# Tuning an antibody Fv against a PqqD family protein

The surface this antibody covers combines a stretch of strand, an acidic helical face and a cluster of hydrophobic side chains. It belongs to a PqqD family protein from Gemmatimonadales.

Target sequence: MNSDASLPVANPSVIFRELPEGGVIFSTVDEVYFGLNEVGARVWTLLPPVSRTFGEVVAALRAAYPDVDAEVIRTDVAELLAELERHGLLIGAGVPAAASAAREPQPR

Starting antibody: VH: QVQLVESGGGVVQPGRSLRLSCASSGFTLSRFNMHWVRQPPGKGLEWVAFISYMRGKTYYSDSVKGRFTISRDNSKNTVYLQMNSLRAEDTALYYCARDDSRGLLLYGLDYWGQGTLVTVSS VL: EIVLTQSPSSLSASVQDRVTITCRASQVIYQLLAWFQQKPGKAPKLLIYAASNLQSGVPSRFRGSGSGTDFTLTISSLQPEDFATYYCQQSLQQHSTFGGGTKVDIK

The predicted pose of the binder on its target:
Amino acid sequence: MNSDASLPVANPSVIFRELPEGGVIFSTVDEVYFGLNEVGARVWTLLPPVSRTFGEVVAALRAAYPDVDAEVIRTDVAELLAELERHGLLIGAGVPAAASAAREPQPR
Amino acid sequence: QVQLVESGGGVVQPGRSLRLSCASSGFTLSRFNMHWVRQPPGKGLEWVAFISYMRGKTYYSDSVKGRFTISRDNSKNTVYLQMNSLRAEDTALYYCARDDSRGLLLYGLDYWGQGTLVTVSS
Amino acid sequence: EIVLTQSPSSLSASVQDRVTITCRASQVIYQLLAWFQQKPGKAPKLLIYAASNLQSGVPSRFRGSGSGTDFTLTISSLQPEDFATYYCQQSLQQHSTFGGGTKVDIK
Repeated sequence: MNSDASLPVANPSVIFRELPEGGVIFSTVDEVYFGLNEVGARVWTLLPPVSRTFGEVVAALRAAYPDVDAEVIRTDVAELLAELERHGLLIGAGVPAAASAAREPQPR
Repeated sequence: QVQLVESGGGVVQPGRSLRLSCASSGFTLSRFNMHWVRQPPGKGLEWVAFISYMRGKTYYSDSVKGRFTISRDNSKNTVYLQMNSLRAEDTALYYCARDDSRGLLLYGLDYWGQGTLVTVSS
Repeated sequence: EIVLTQSPSSLSASVQDRVTITCRASQVIYQLLAWFQQKPGKAPKLLIYAASNLQSGVPSRFRGSGSGTDFTLTISSLQPEDFATYYCQQSLQQHSTFGGGTKVDIK
């Protein structure tokens, strides 16, 4: 993902709750929980409006995890964003929530 | 294909130390969290230790905290369990397991090794 | 520490029986519970993650359900290869824990 790429935004139909070791996302449409580990919860809290671009999220994680290779961080953030979008937890910038309604959950 | 192979088990006296190794192949170890899980003969599974891929944060069960240390060497594709001050209750088959939860906790401990047996007896 | 209590600890069943195993958590773990199958001399095998999601390659006769503190693993029609011990595991905390196991034996 290009460092200047605009970030997707949290689907307004979900509720995030931070926990001591991570977080949970509740889909109010599907009435289902999704768990996030510490890294995943940090990425979630960095979504717009906190950060605007992919590069800003990567920079924040590099500061938090200075011993981790930058390419690992970039790859893992891109994969996580894609996974969250696949589950309907994120929507594209400027796309109405109704048009981006959560896709049917799929087992991995 | 993903493989995990544990080694370093054996018979030791109480109070002694052992170091277990978990050799990984078929995946990029540096991108995965890893666990040690043990099973005393004829008994259930007991979680032992965790190491995060992102900053090497570690967690231990209360039964081993202060005595066991989990570590990893990504350049050798290997996870270690240093076991000090061994006790009879540490006798178990020790598994390493891969945790595919790299952000989203949808996945579990998807690959396990076959285990290495540690016997602590006088 | 999150304690997981499985019941029953063992059961006897015949091929084609419907088998139900429960796991109760000492505190809310949402849907962050996994089920494992273990056969003698083998490593555990992941069956169910996030309470109800079937792992790839697991037969559809296995079904996980529940949320919060009460969870169930159901085998709709027991097959000869399903005689094994089953464990639940909470995936909410990195200080992970397993249930005590449920052994499913041939009647």

All structures and effects on binding here are computed estimates, untested by experiment. H: and L: mark the antibody's heavy and light chains, each numbered sequentially; unprefixed residues belong to the target. Each variant is built on, and compared with, the best so far, called the working design.

## H:tyrosine 53 to histidine and L:leucine 32 to glutamine

This variant is predicted to bind more strongly than the start and becomes the working design. In CDR-H2, H:His53 keeps the tyrosine's hydrogen bond to Asp76 but gives up its packing on Val72 and Asp76. In CDR-L1, L:Gln32 rests on Gly35 as the leucine did, while neighboring L:Gln31 gains contact with Val32. Polar side chains may suit these polar surroundings, but neither replacement can be credited alone.

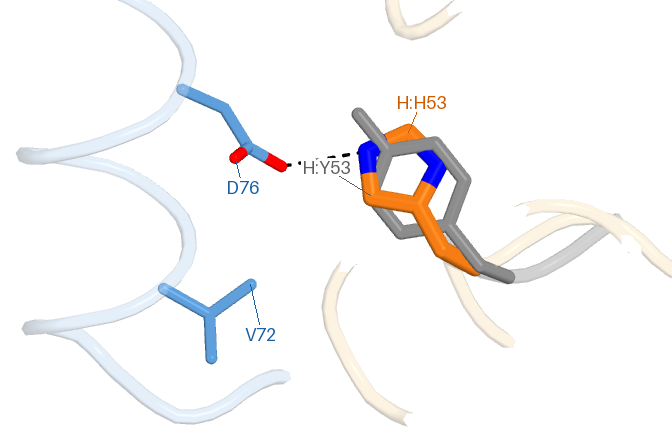
H:tyrosine 53 to histidine beside Val72 and Asp76, with the old side chain gray, the new one orange and target residues blue. These views use one predicted model apiece and draw its polar contacts as dashes; some don't hold up in repeat predictions, and the text doesn't count them.

## H:methionine 54 to leucine

Here predicted binding deteriorates. H:Met54, in CDR-H2, sits among Val39, Tyr65, Val68 and Ile73. Leucine keeps the other contacts but loses Ile73, probably because its shorter, branched side chain cannot reach across this hydrophobic patch.

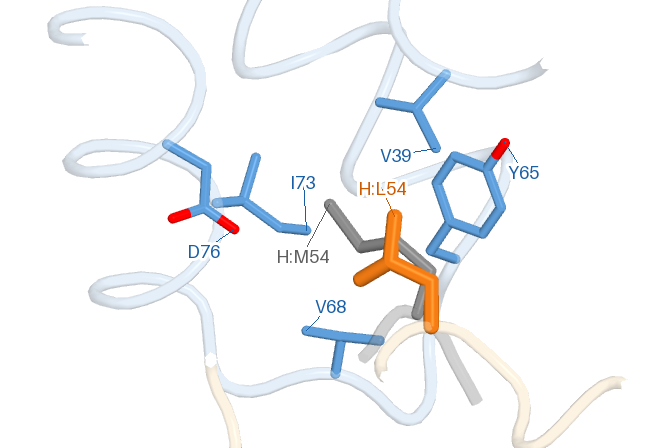
H:methionine 54 to leucine among Val39, Tyr65, Val68 and Ile73.

## H:arginine 31 to lysine and H:leucine 106 to isoleucine

Together these weaken modeled binding. H:Arg31, in CDR-H1, forms salt bridges with Asp76 and Glu79 and lies against Val72 and Thr75; lysine retains only the Glu79 bridge. In CDR-H3, H:Ile106 adds Phe34 to the existing His87 contact. Losing arginine's broad guanidinium group may outweigh that extra packing.

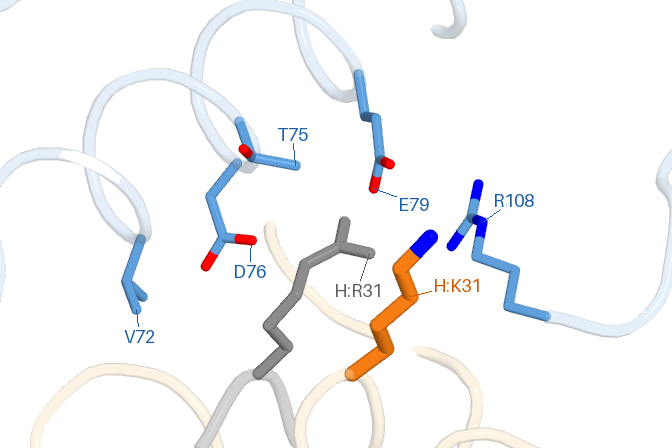
H:arginine 31 to lysine near Val72, Thr75, Asp76 and Glu79.

## L:leucine 92 to tyrosine

The tyrosine variant is expected to bind far worse. Its ring packs against Leu19, which this CDR-L3 leucine only grazes. However, H:Arg102 loses its Glu79 salt bridge and H:Gly103 its backbone hydrogen bond to Asn37, suggesting that the added bulk displaces CDR-H3.

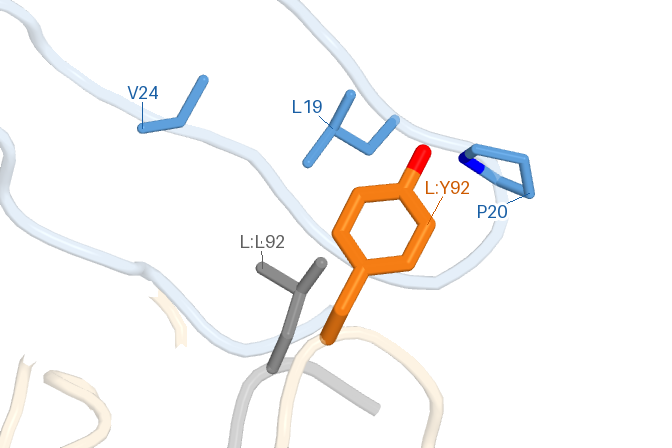
L:leucine 92 to tyrosine beside Leu19, Pro20 and Val24.

## H:tyrosine 59 to asparagine and H:tyrosine 107 to serine

This pair will presumably bind much more weakly than the working design. H:Tyr59 only brushes Glu21, whereas H:Tyr107, in CDR-H3, hydrogen bonds to Glu83 and Arg86. Neither new residue holds a steady target contact. Serine has a hydroxyl too, but apparently lacks the reach to deliver it to the helix.

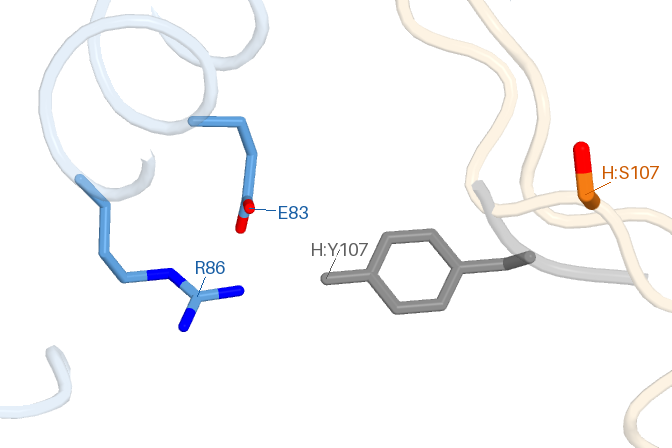
H:tyrosine 107 to serine near Glu83 and Arg86.

## H:glycine 103 to tyrosine and H:leucine 105 to isoleucine

The prediction here is weaker binding. In the working design, H:Gly103 and H:Leu105 make backbone hydrogen bonds to Asn37 and Gly35, respectively. Both replacements pack against the helix instead, tyrosine on Glu79 and Glu83, isoleucine on Leu80 and Glu83, while H:Leu106 takes over the Gly35 bond. CDR-H3 seems to slip out of register, perhaps because tyrosine lacks glycine's backbone freedom.

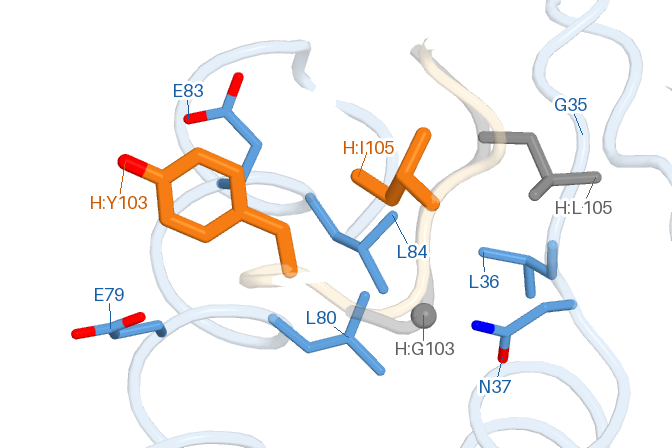
H:glycine 103 to tyrosine and H:leucine 105 to isoleucine near Gly35, Asn37, Glu79, Leu80 and Glu83.

## H:serine 101 to tyrosine

This CDR-H3 replacement lowers computed affinity. Serine makes only glancing contact with Asn37, and tyrosine finds no steady partner. H:Leu104 actually gains packing on Glu83 and Leu84, so the contacts do not explain the decline.

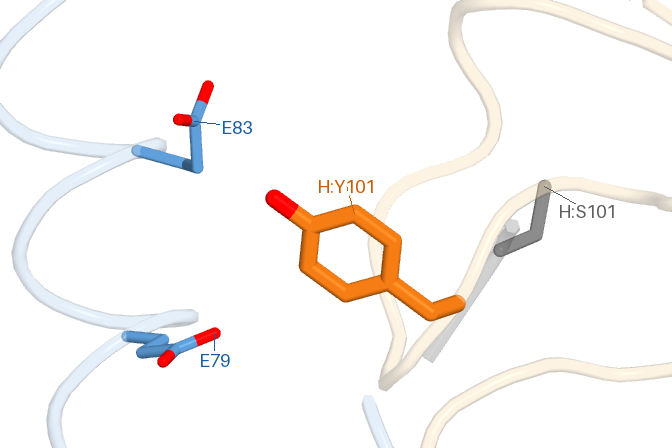
H:serine 101 to tyrosine, with Glu79 and Glu83.

## H:leucine 105 to aspartate and H:tyrosine 107 to glutamate

The variant is predicted to bind far worse. H:Asp105 keeps the Gly35 backbone bond but loses Leu36, and H:Glu107 holds neither Glu83 nor Arg86. L:Gln31 also loses its hydrogen bond to the Tyr33 backbone. Added carboxylates are plausibly unwelcome beside an already acidic helix.

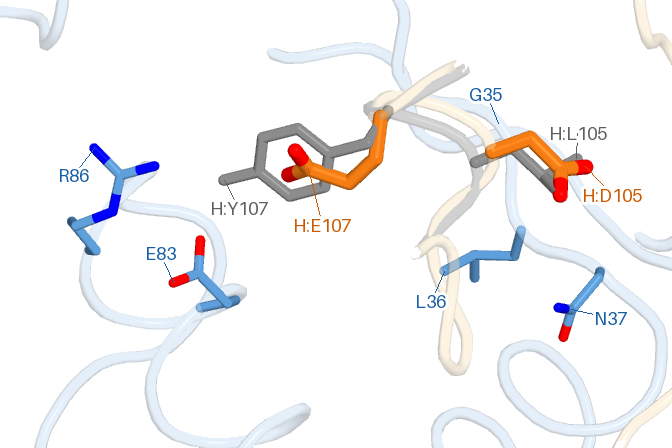
H:leucine 105 to aspartate and H:tyrosine 107 to glutamate near Gly35, Leu36, Glu83 and Arg86.

## H:tyrosine 59 to leucine

Binding is expected to stay about level, and the working design is unchanged. Leucine drops the marginal Glu21 contact of this CDR-H2 position. The ring therefore looks dispensable, which points to H:Ser107 as the likelier problem in the earlier pair, although asparagine at H:59 is not tested alone.

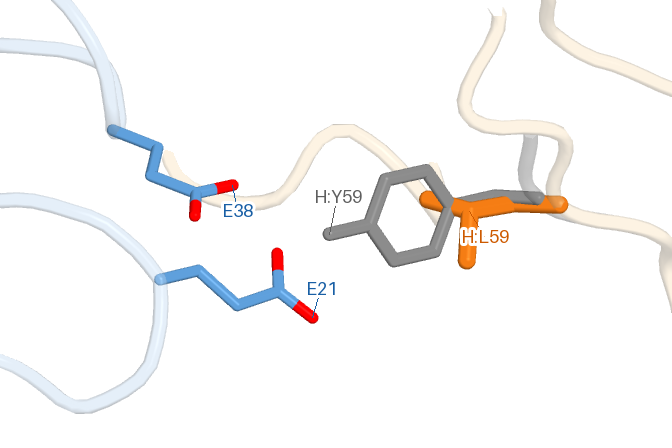
H:tyrosine 59 to leucine, with Glu21 and Glu38.

## H:leucine 104 to phenylalanine and L:tyrosine 30 to tryptophan

Predicted binding deteriorates with this pair. H:Phe104 extends the leucine's Phe34 contact to Leu36, Leu80, Glu83, Leu84, His87 and Leu89. L:Trp30, in CDR-L1, keeps the tyrosine's packing on Val24 and Tyr33. The contacts leave the result unexplained, and show that touching more residues need not make a better design.

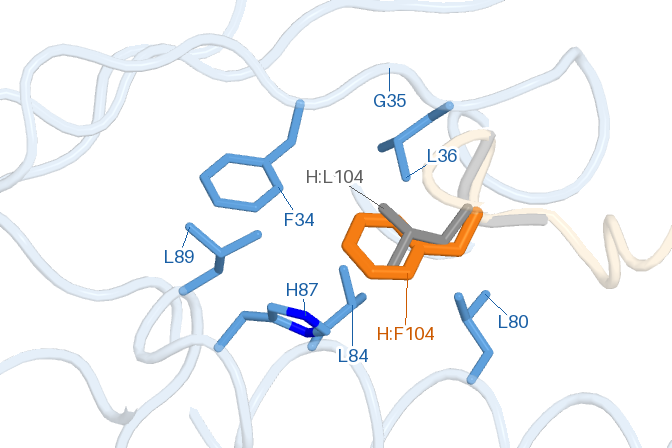
H:leucine 104 to phenylalanine among Phe34, Leu36, Leu80, Leu84, His87 and Leu89.

## H:leucine 105 to phenylalanine and H:leucine 106 to phenylalanine

These replacements weaken modeled binding. H:Phe105 spreads onto Phe34, Leu80, Glu83 and Leu84 but loses the Gly35 backbone bond, while H:Phe106 leaves His87. The H:Arg102 salt bridge and H:Gly103 backbone bond also disappear. The rings apparently fit only by rearranging the loop.

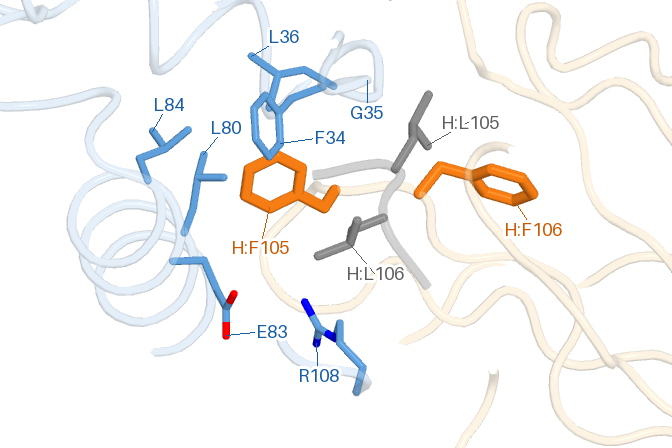
H:leucine 105 and H:leucine 106 to phenylalanine near Phe34, Gly35, Leu36, Leu80 and Leu84.

## H:arginine 31 to lysine and L:glutamine 94 to arginine

This variant is expected to bind worse. L:Arg94, in CDR-L3, builds on the glutamine's hydrogen bond to Glu21 and adds a salt bridge with Glu38. H:Lys31 again keeps only Glu79. Both lysine variants fall back despite gains elsewhere, which implicates the lysine without isolating it.

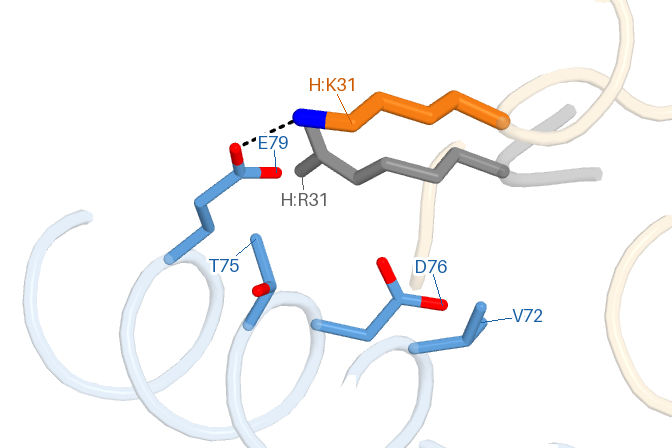
H:arginine 31 to lysine beside Val72, Thr75, Asp76 and Glu79.

## H:methionine 54 to leucine and L:tyrosine 30 to arginine

This combination will presumably bind far more weakly. The complex has no reliable modeled arrangement, so its contacts cannot be interpreted. Since H:Leu54 alone costs less, arginine probably adds damage, perhaps as a poor substitute for a ring against Val24 and Tyr33.

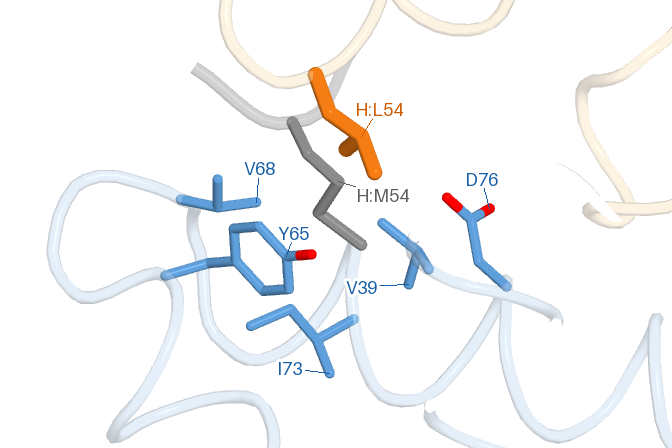
H:methionine 54 to leucine, with Val39, Tyr65, Val68 and Ile73.

## H:leucine 105 to serine and L:glutamine 32 to threonine

Computed affinity drops sharply. H:Ser105 preserves the Gly35 backbone bond but none of the leucine's packing along Gly35, Leu36 and Asn37, and the shorter L:Thr32 scarcely reaches Gly35. The backbone bond seems insufficient without side chains packed around it.

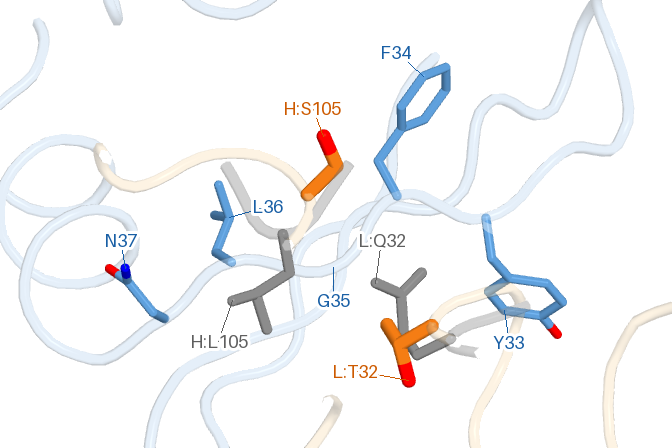
H:leucine 105 to serine and L:glutamine 32 to threonine along Tyr33 to Asn37.

## H:methionine 54 to phenylalanine

This replacement strengthens predicted binding and enters the working design. Phenylalanine keeps methionine's contacts with Val39, Tyr65, Val68 and Ile73, while adjacent H:His53 gains packing on Asp76. The rigid ring probably fills the patch more fully, retaining the reach to Ile73 that leucine lacks.

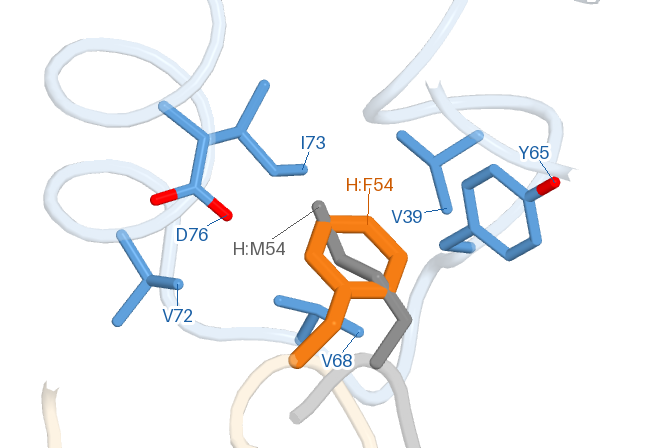
H:methionine 54 to phenylalanine among Val39, Tyr65, Val68 and Ile73.

## The resulting design and what this target wants

The best design carries H:His53, H:Phe54 and L:Gln32. It is predicted to bind far better than the start, with a confidently modeled interface in which L:Gln32 hydrogen bonds to the Gly35 backbone.

Final antibody: VH: QVQLVESGGGVVQPGRSLRLSCASSGFTLSRFNMHWVRQPPGKGLEWVAFISHFRGKTYYSDSVKGRFTISRDNSKNTVYLQMNSLRAEDTALYYCARDDSRGLLLYGLDYWGQGTLVTVSS VL: EIVLTQSPSSLSASVQDRVTITCRASQVIYQQLAWFQQKPGKAPKLLIYAASNLQSGVPSRFRGSGSGTDFTLTISSLQPEDFATYYCQQSLQQHSTFGGGTKVDIK

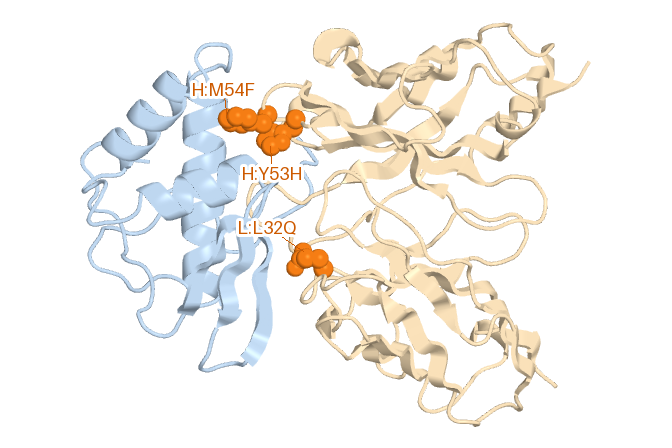
The final complex, with the target pale blue, the antibody pale orange and the changed side chains as orange spheres.

The predictions favor a large hydrophobic side chain at H:54, with phenylalanine the best of those tried, and the polar pairing of H:His53 and L:Gln32. Along the acidic helix, they favor arginines at H:31 and H:102 for salt bridges, and tyrosine at H:107 to reach Glu83 and Arg86. CDR-H3 does best with glycine at H:103 and leucines at H:104 to H:106, preserving its backbone bonds to Gly35 and Asn37. L:Tyr30 and L:Gln31 cover the strand around Tyr33, while H:59 tolerates leucine.

The same predictions argue against acidic or very small side chains at H:105 and H:107, and against added bulk in CDR-H3 or at L:92, where new packing often comes at the expense of established polar contacts.